User: My target is a bacterial protein containing a gamma-butyrobetaine hydroxylase-like N-terminal domain, and I have a 93-residue minibinder for it.

Target: MQQVYWPTELRLSADKRTLAVAFDDGARYSLDAEYLRVMSPSAEVKGHAPDQKKTVAGKKSVMILAVDPVGNYAVRLQFDDMHDTGLYTWDLLRDLGARRDRHWGEYLEELAAKGLSR

Starting binder: SRLKRVVVTELWRIVFAARSKREIIERVREFVEELRRRAERDPRYREAVRRAEELLRKLESSAYLEDVGKEGILDLVDKSPGLSFQPRIIYEQ

A model of the two together, with the target as the first chain:
């Protein structure tokens, strides 16, 4: 069985641009709204097949408007650009926090390769 | 309990990763066998075995679940007795 970590608190900053996530092992991550938005697990971003994935750009100023629990396994994030279809599981939040530099670096490389900018 | 969280999380992982209800049933059955092996050496797994076996029986026999997608199966896993937990959600001012 894989290691599991369970969030104890999700805290949305006053400016709505940072989601702080604390886990039961003491780890804490600060996830900005742009990062969460471009990494959204929604089918609108990931597509239904690997060749349908879309590179999301132009989200530097996005804000999180709502953090809604879904069962005991995820939250749904609502963004001010009307994107509200991404379910962020505890595993996904942990991965996005722990591997932020890798994910962000790969995203920036993808942008450069496609001639896009943040 | 930490053990309950580990077991329920693994069940969520199975449901999220599977491509069909048949795959969910197959992987839950495999998980039940793993839990049974652990319970032979560690009685703390006995309740986990019971819960997972109950879930498997519901998945295999309920006609009502034929029309239910992943969300319905996730709800069934979530309603397991002895686990109800959500993080605190705080909006700073």

What does the site look like?

Expert: The target offers an N-terminal tail, an exposed strand from Thr8 to Leu12, and a neighboring surface around Val67, Pro69, Asn72 and Tyr73. The binder lays its first helix along the tail and pairs its C-terminal strand with the target's. All structures and effects on binding here come from computation, with no measurement behind them. Each candidate is compared with the template, the best binder so far.

User: What does Arg38Gln do in the binder's second helix?

Expert: The predicted effect is neutral. Arg38 rests against the target's Met1, while glutamine makes no lasting contact, so that interaction seems dispensable. The template stays.

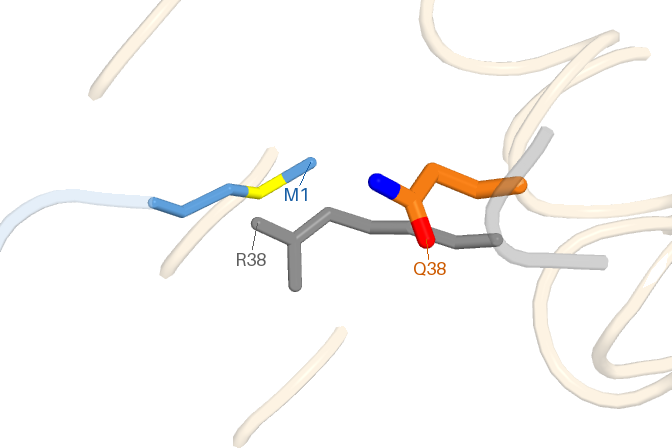
Arg38Gln beside target Met1, with the old side chain gray, the new one orange and target residues blue. Each close-up shows one of several predicted models, with close polar atoms joined by dashes; some don't hold up in repeat predictions, and the text doesn't count them.

User: And Val6Trp + Ile90Met, in the first helix and the strand?

Expert: This candidate comes out far behind in the prediction. Met90 preserves isoleucine's contacts. Trp6 adds the target's Gln2 to valine's partners, Met1 and Val4, but binder Phe31, Arg38 and Tyr45 all lose Met1. The bulky ring may displace the tail, though the pair cannot establish that.

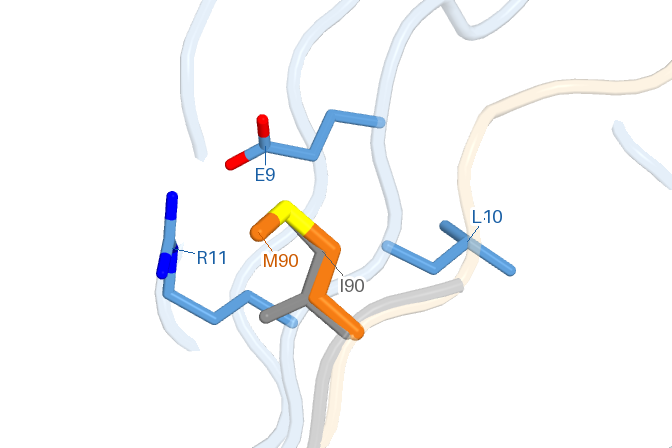
Ile90Met with target Glu9, Leu10 and Arg11.

User: What about Val6Trp alone?

Expert: The predicted effect is strongly negative, and no reliable binding arrangement emerges. Tryptophan is thus enough to cause a large setback, probably because the space beside the target's Met1 and Val4 suits a compact side chain.

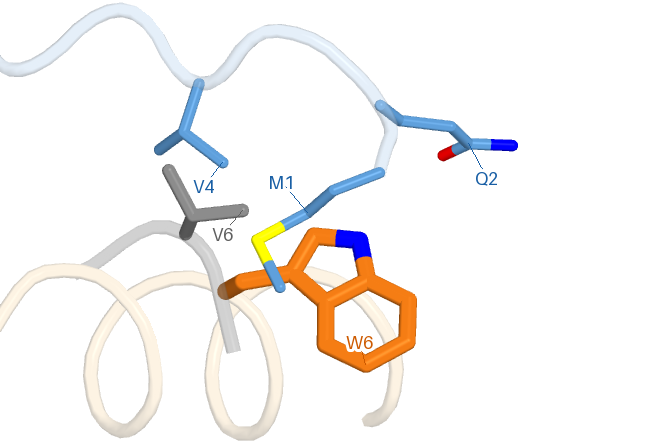
Val6Trp with target Met1, Gln2 and Val4.

User: How does Glu92Val fare, just past the strand?

Expert: It comes out level in the prediction and is not adopted. Valine gives up the salt bridge to the target's Arg11, but still lies against Arg11 through Ala14 and hydrogen-bonds to Leu12, backbone to backbone. The charge appears optional.

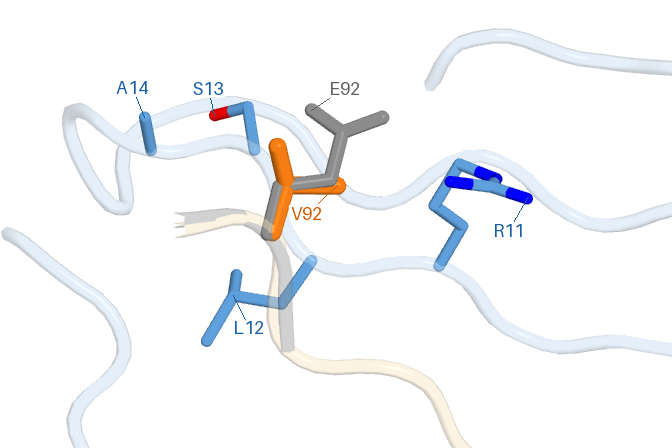
Glu92Val with target Arg11, Leu12, Ser13 and Ala14.

User: What happens with Glu10Gln + Arg38Glu, in the first two helices?

Expert: The prediction hardly moves, so the template stands. Gln10 only grazes the target's Met1 and Gln2, as glutamate does, and Glu38 lets go of Met1. Position 38 again looks tolerant.

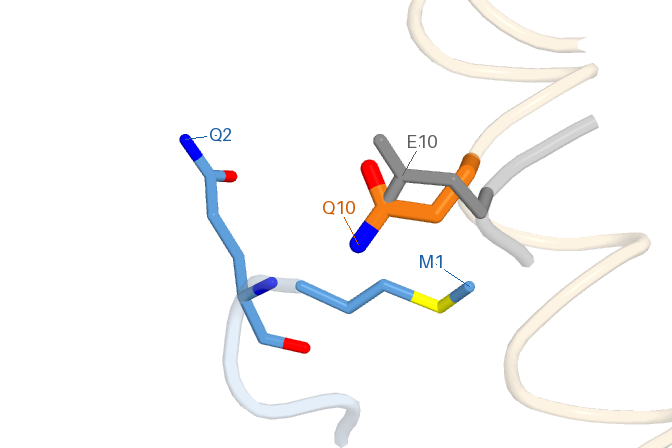
Glu10Gln with target Met1 and Gln2.

User: And Thr9Gln + Glu92Phe?

Expert: The pair falls far behind in the prediction, with no dependable placement on the target. In the template, the first helix's Thr9 sits against the target's Val4, and Glu92 against Arg11 through Ala14. Either larger replacement might crowd its site, but their effects cannot be separated.

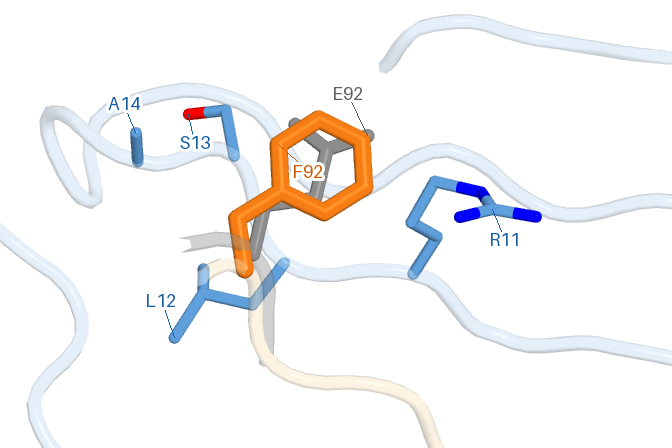
Glu92Phe with target Arg11, Leu12, Ser13 and Ala14.

User: What does Arg13Asp do in the first helix?

Expert: Its predicted effect is negative. Arginine forms a salt bridge with the target's Asp91 and a hydrogen bond to the backbone of Gln3. Short, acidic aspartate makes neither. The binder shifts, gaining contacts elsewhere while its Arg5 and Val6 leave the tail, which suggests that arginine anchors this helix.

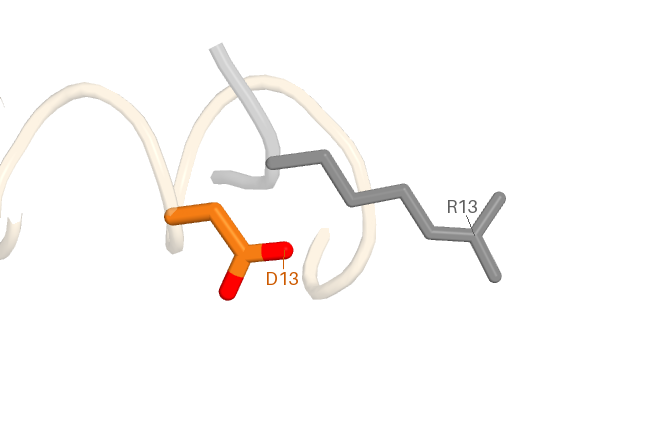
Arg13Asp, with the old binder overlaid on the new pose and no target residue near enough to draw.

User: How about Arg88Pro in the strand?

Expert: It comes out well behind in the prediction. Arg88 pairs its backbone with the target's Thr8 and Leu10 and forms a salt bridge with Glu9. Proline loses these bonds and leans on Pro7, Thr8, Leu10 and Trp90. The binder moves, and its Ile89 takes over the pairing. Proline's lack of a backbone NH probably forces this slip.

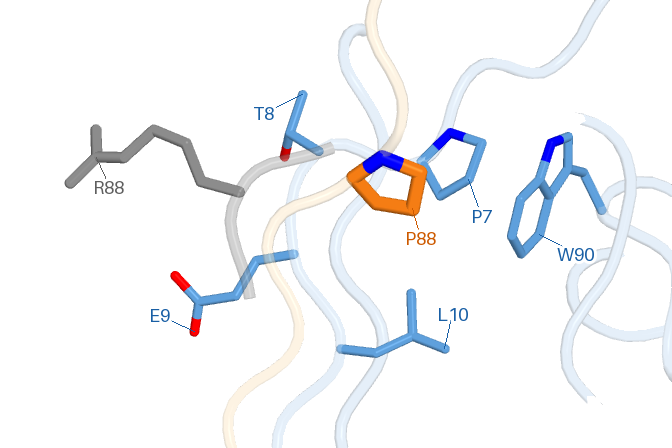
Arg88Pro with target Pro7 through Leu10 and Trp90, the old binder overlaid on the new pose.

User: And Ala18Gly + Arg88Pro?

Expert: The predicted effect is again strongly negative, this time without a credible pose. Ala18 lies in a binder loop with no regular target contact. Proline alone already does heavy damage, and glycine offers no rescue.

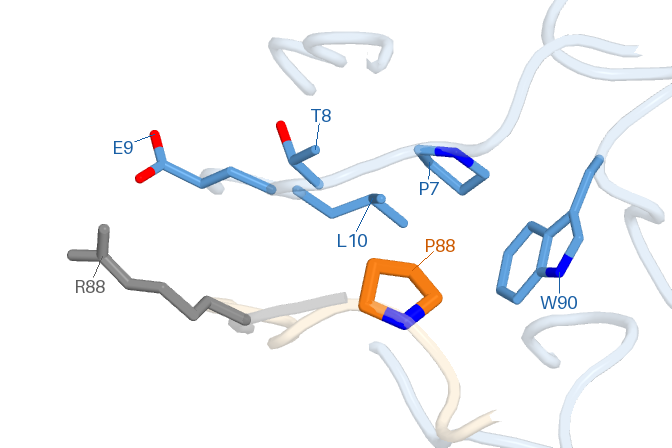
Arg88Pro overlaid on the template's pose, with target Pro7 through Leu10 and Trp90.

User: What comes of Glu10Gln + Gln86Glu?

Expert: This candidate comes out ahead in the prediction and becomes the template. Gln10 now settles against the target's Met1. In the loop before the binder's strand, position 86 trades the target's Pro69, Gly71 and Asn72 for packing and a hydrogen bond with Trp6, whose ring NH can donate to a carboxylate. Binder Leu83 also gains Trp6 and Asn72, while Phe85 leaves Trp6. The loop may be better seated, but neither change is tested alone.

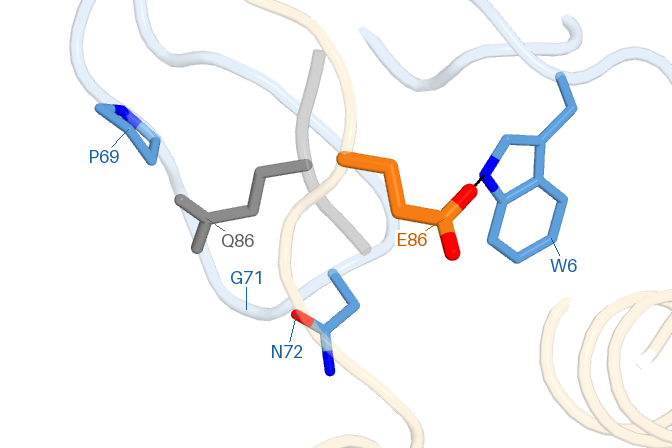
Gln86Glu with target Trp6, Pro69, Gly71 and Asn72.

User: What about Lys79Glu in the fifth helix?

Expert: The predicted effect is positive, and the change joins the template. Neither side chain holds a contact with the target, so the contacts do not explain the gain.

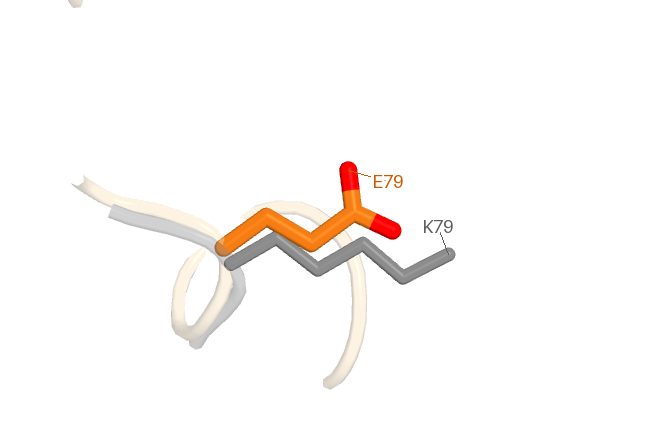
Lys79Glu, with no target residue near enough to draw.

User: And Ser84Asp, in the loop that follows?

Expert: It comes out behind in the prediction. Neither serine nor aspartate consistently reaches the target. An altered loop shape is possible, but the contacts give no reason.

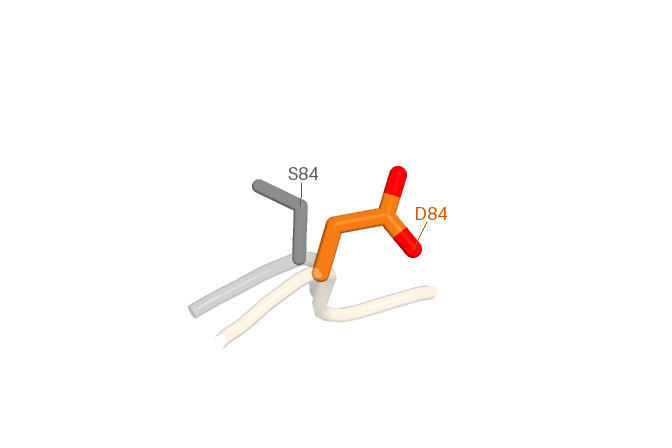
Ser84Asp, with no target residue close enough to show.

User: How does Phe85Ile + Gln93Tyr do, in that loop and at the C-terminus?

Expert: The predicted effect is large and negative. Phe85 only brushes the target's Asn72, Ile85 only brushes Trp6, and position 93 stays marginal at Ala14. Binder Ile89 loses the target's Leu10, hinting at a disturbed strand, though neither change can be singled out.

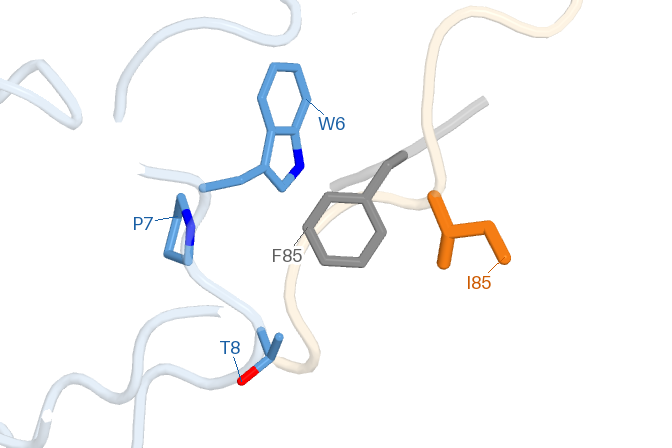
Phe85Ile with target Trp6, Pro7 and Thr8.

User: What about Trp12Tyr + Ile90Glu?

Expert: The prediction puts it behind. In the first helix, Tyr12 keeps tryptophan's target partners, Trp6, Asn72 and Tyr73, but binder Leu83 loses Trp6. Glu90 maintains the strand pairing while bringing negative charge near the target's Glu9. Either change could contribute.

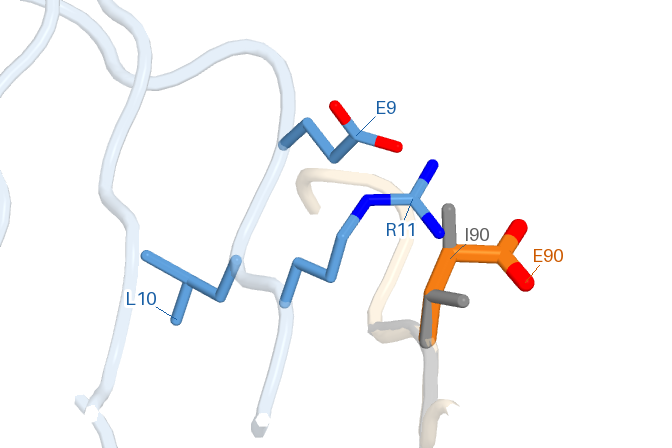
Ile90Glu with target Glu9, Leu10 and Arg11.

User: And Arg5Phe in the first helix?

Expert: It lands far behind in the prediction, with no trustworthy pose. In the template, Arg5 lies against the target's Trp6 and forms a salt bridge with Asp24. Phenylalanine cannot supply that charge, a likely part of the cost.

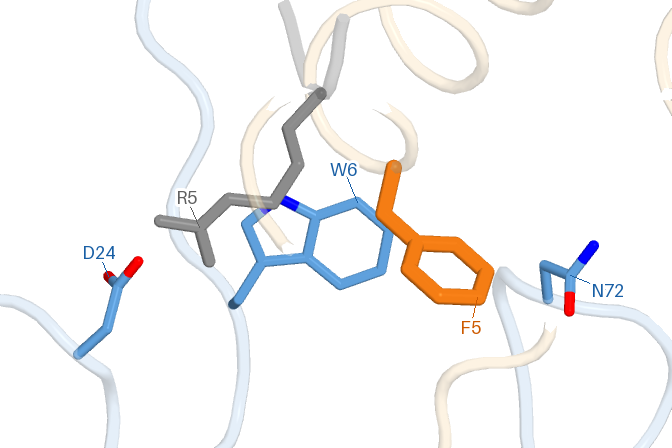
Arg5Phe with target Trp6, Asp24 and Asn72.

User: What does Phe85Met do?

Expert: Its predicted effect is strongly negative. Methionine gains packing against the target's Trp6, yet binder Ile89 loses Leu10, as in the candidate carrying Phe85Ile. Phenylalanine may support the loop that positions the strand, despite hardly meeting the target itself.

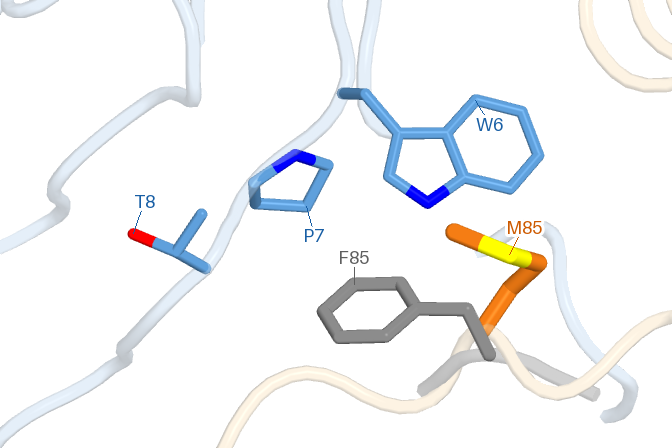
Phe85Met with target Trp6, Pro7 and Thr8.

User: How does Trp12Tyr fare alone?

Expert: It comes out behind in the prediction. Tyrosine still reaches the target's Trp6, Asn72 and Tyr73, and binder Val8 gains Trp6 as Leu83 loses it. Tryptophan's broader ring probably fills this space better. The earlier pair's setback therefore need not come from Ile90Glu.

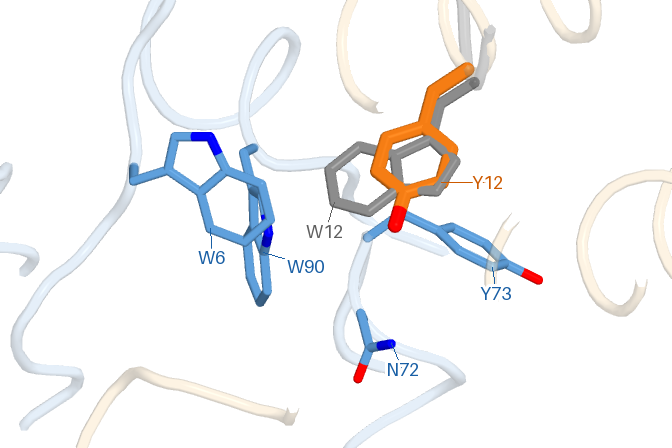
Trp12Tyr with target Trp6, Asn72, Tyr73 and Trp90.

User: And Gln10Gly + Phe85Met?

Expert: The predicted effect is heavily negative. Glycine gives up the target's Met1, Met85 merely skims Trp6 and Asn72, and binder Ile89 again loses Leu10. Phe85Met alone already costs a great deal, so glycine's share is unclear.

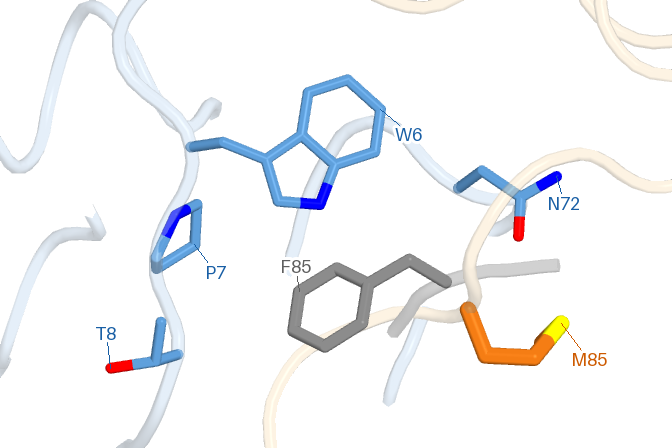
Phe85Met with target Trp6, Pro7, Thr8 and Asn72.

User: What about Leu83Asn + Ile90Asn?

Expert: This candidate comes out far behind in the prediction. Asn83 loses leucine's packing on the target's Trp6 and scarcely reaches Asn72. Asn90 keeps the backbone pairing and replaces packing on Glu9 with a hydrogen bond. Lost hydrophobic surface is a plausible cause, at either position or both.

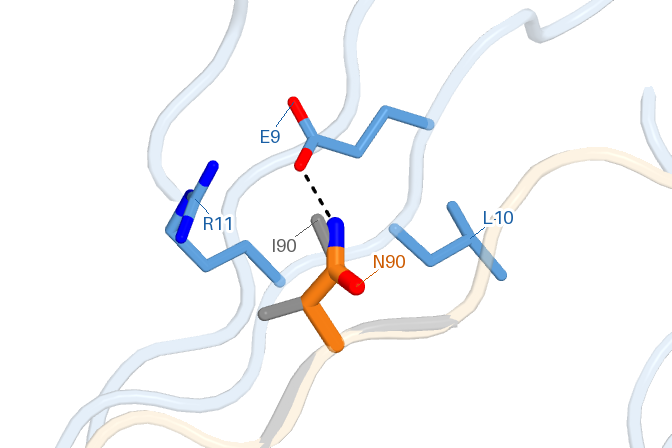
Ile90Asn with target Glu9, Leu10 and Arg11.

User: Which design is best overall, and what does this target want?

Expert: The best carries Glu10Gln + Lys79Glu + Gln86Glu. It comes out far ahead of the start in the prediction, with a confidently modelled interface.

Final binder: SRLKRVVVTQLWRIVFAARSKREIIERVREFVEELRRRAERDPRYREAVRRAEELLRKLESSAYLEDVGKEGILDLVDESPGLSFEPRIIYEQ

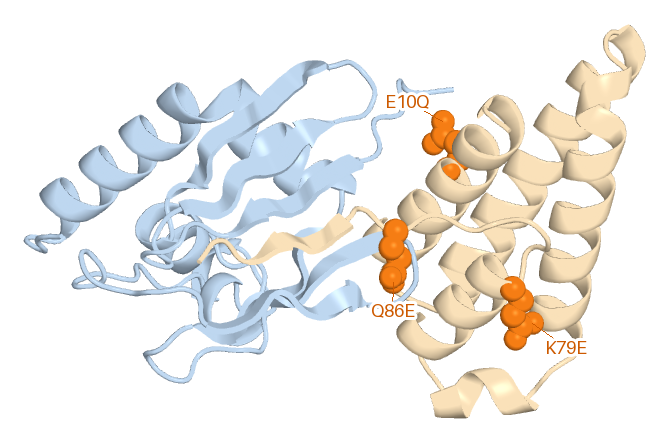
The final complex, with the target pale blue, the binder pale orange and the changed side chains as orange spheres.

The predictions favor a binder strand whose positions 88, 90 and 92 pair through their backbones with the target's Thr8, Leu10 and Leu12. Binder Ile89 and Tyr91 add hydrophobic packing around the target's Leu10, Leu12 and Val67.

In the binder's first helix, they favor compact valine at 6 against the target's tail, broad tryptophan at 12 against Trp6, Asn72 and Tyr73, and arginines at 5 and 13 facing Asp24 and Asp91. The loop does best with phenylalanine at 85 and serine at 84. Gln10 with Glu86 helps as a pair, and Glu79 helps without direct contact. Thr9, Leu83 and Ile90 are worth retaining, though that evidence comes only from paired changes.

Arg38 and the charge at 92 look negotiable. The predictions argue against proline in the pairing strand, bulk at 6, loss of either first-helix arginine, a smaller ring at 12, and replacing Phe85 just because it makes so little contact with the target.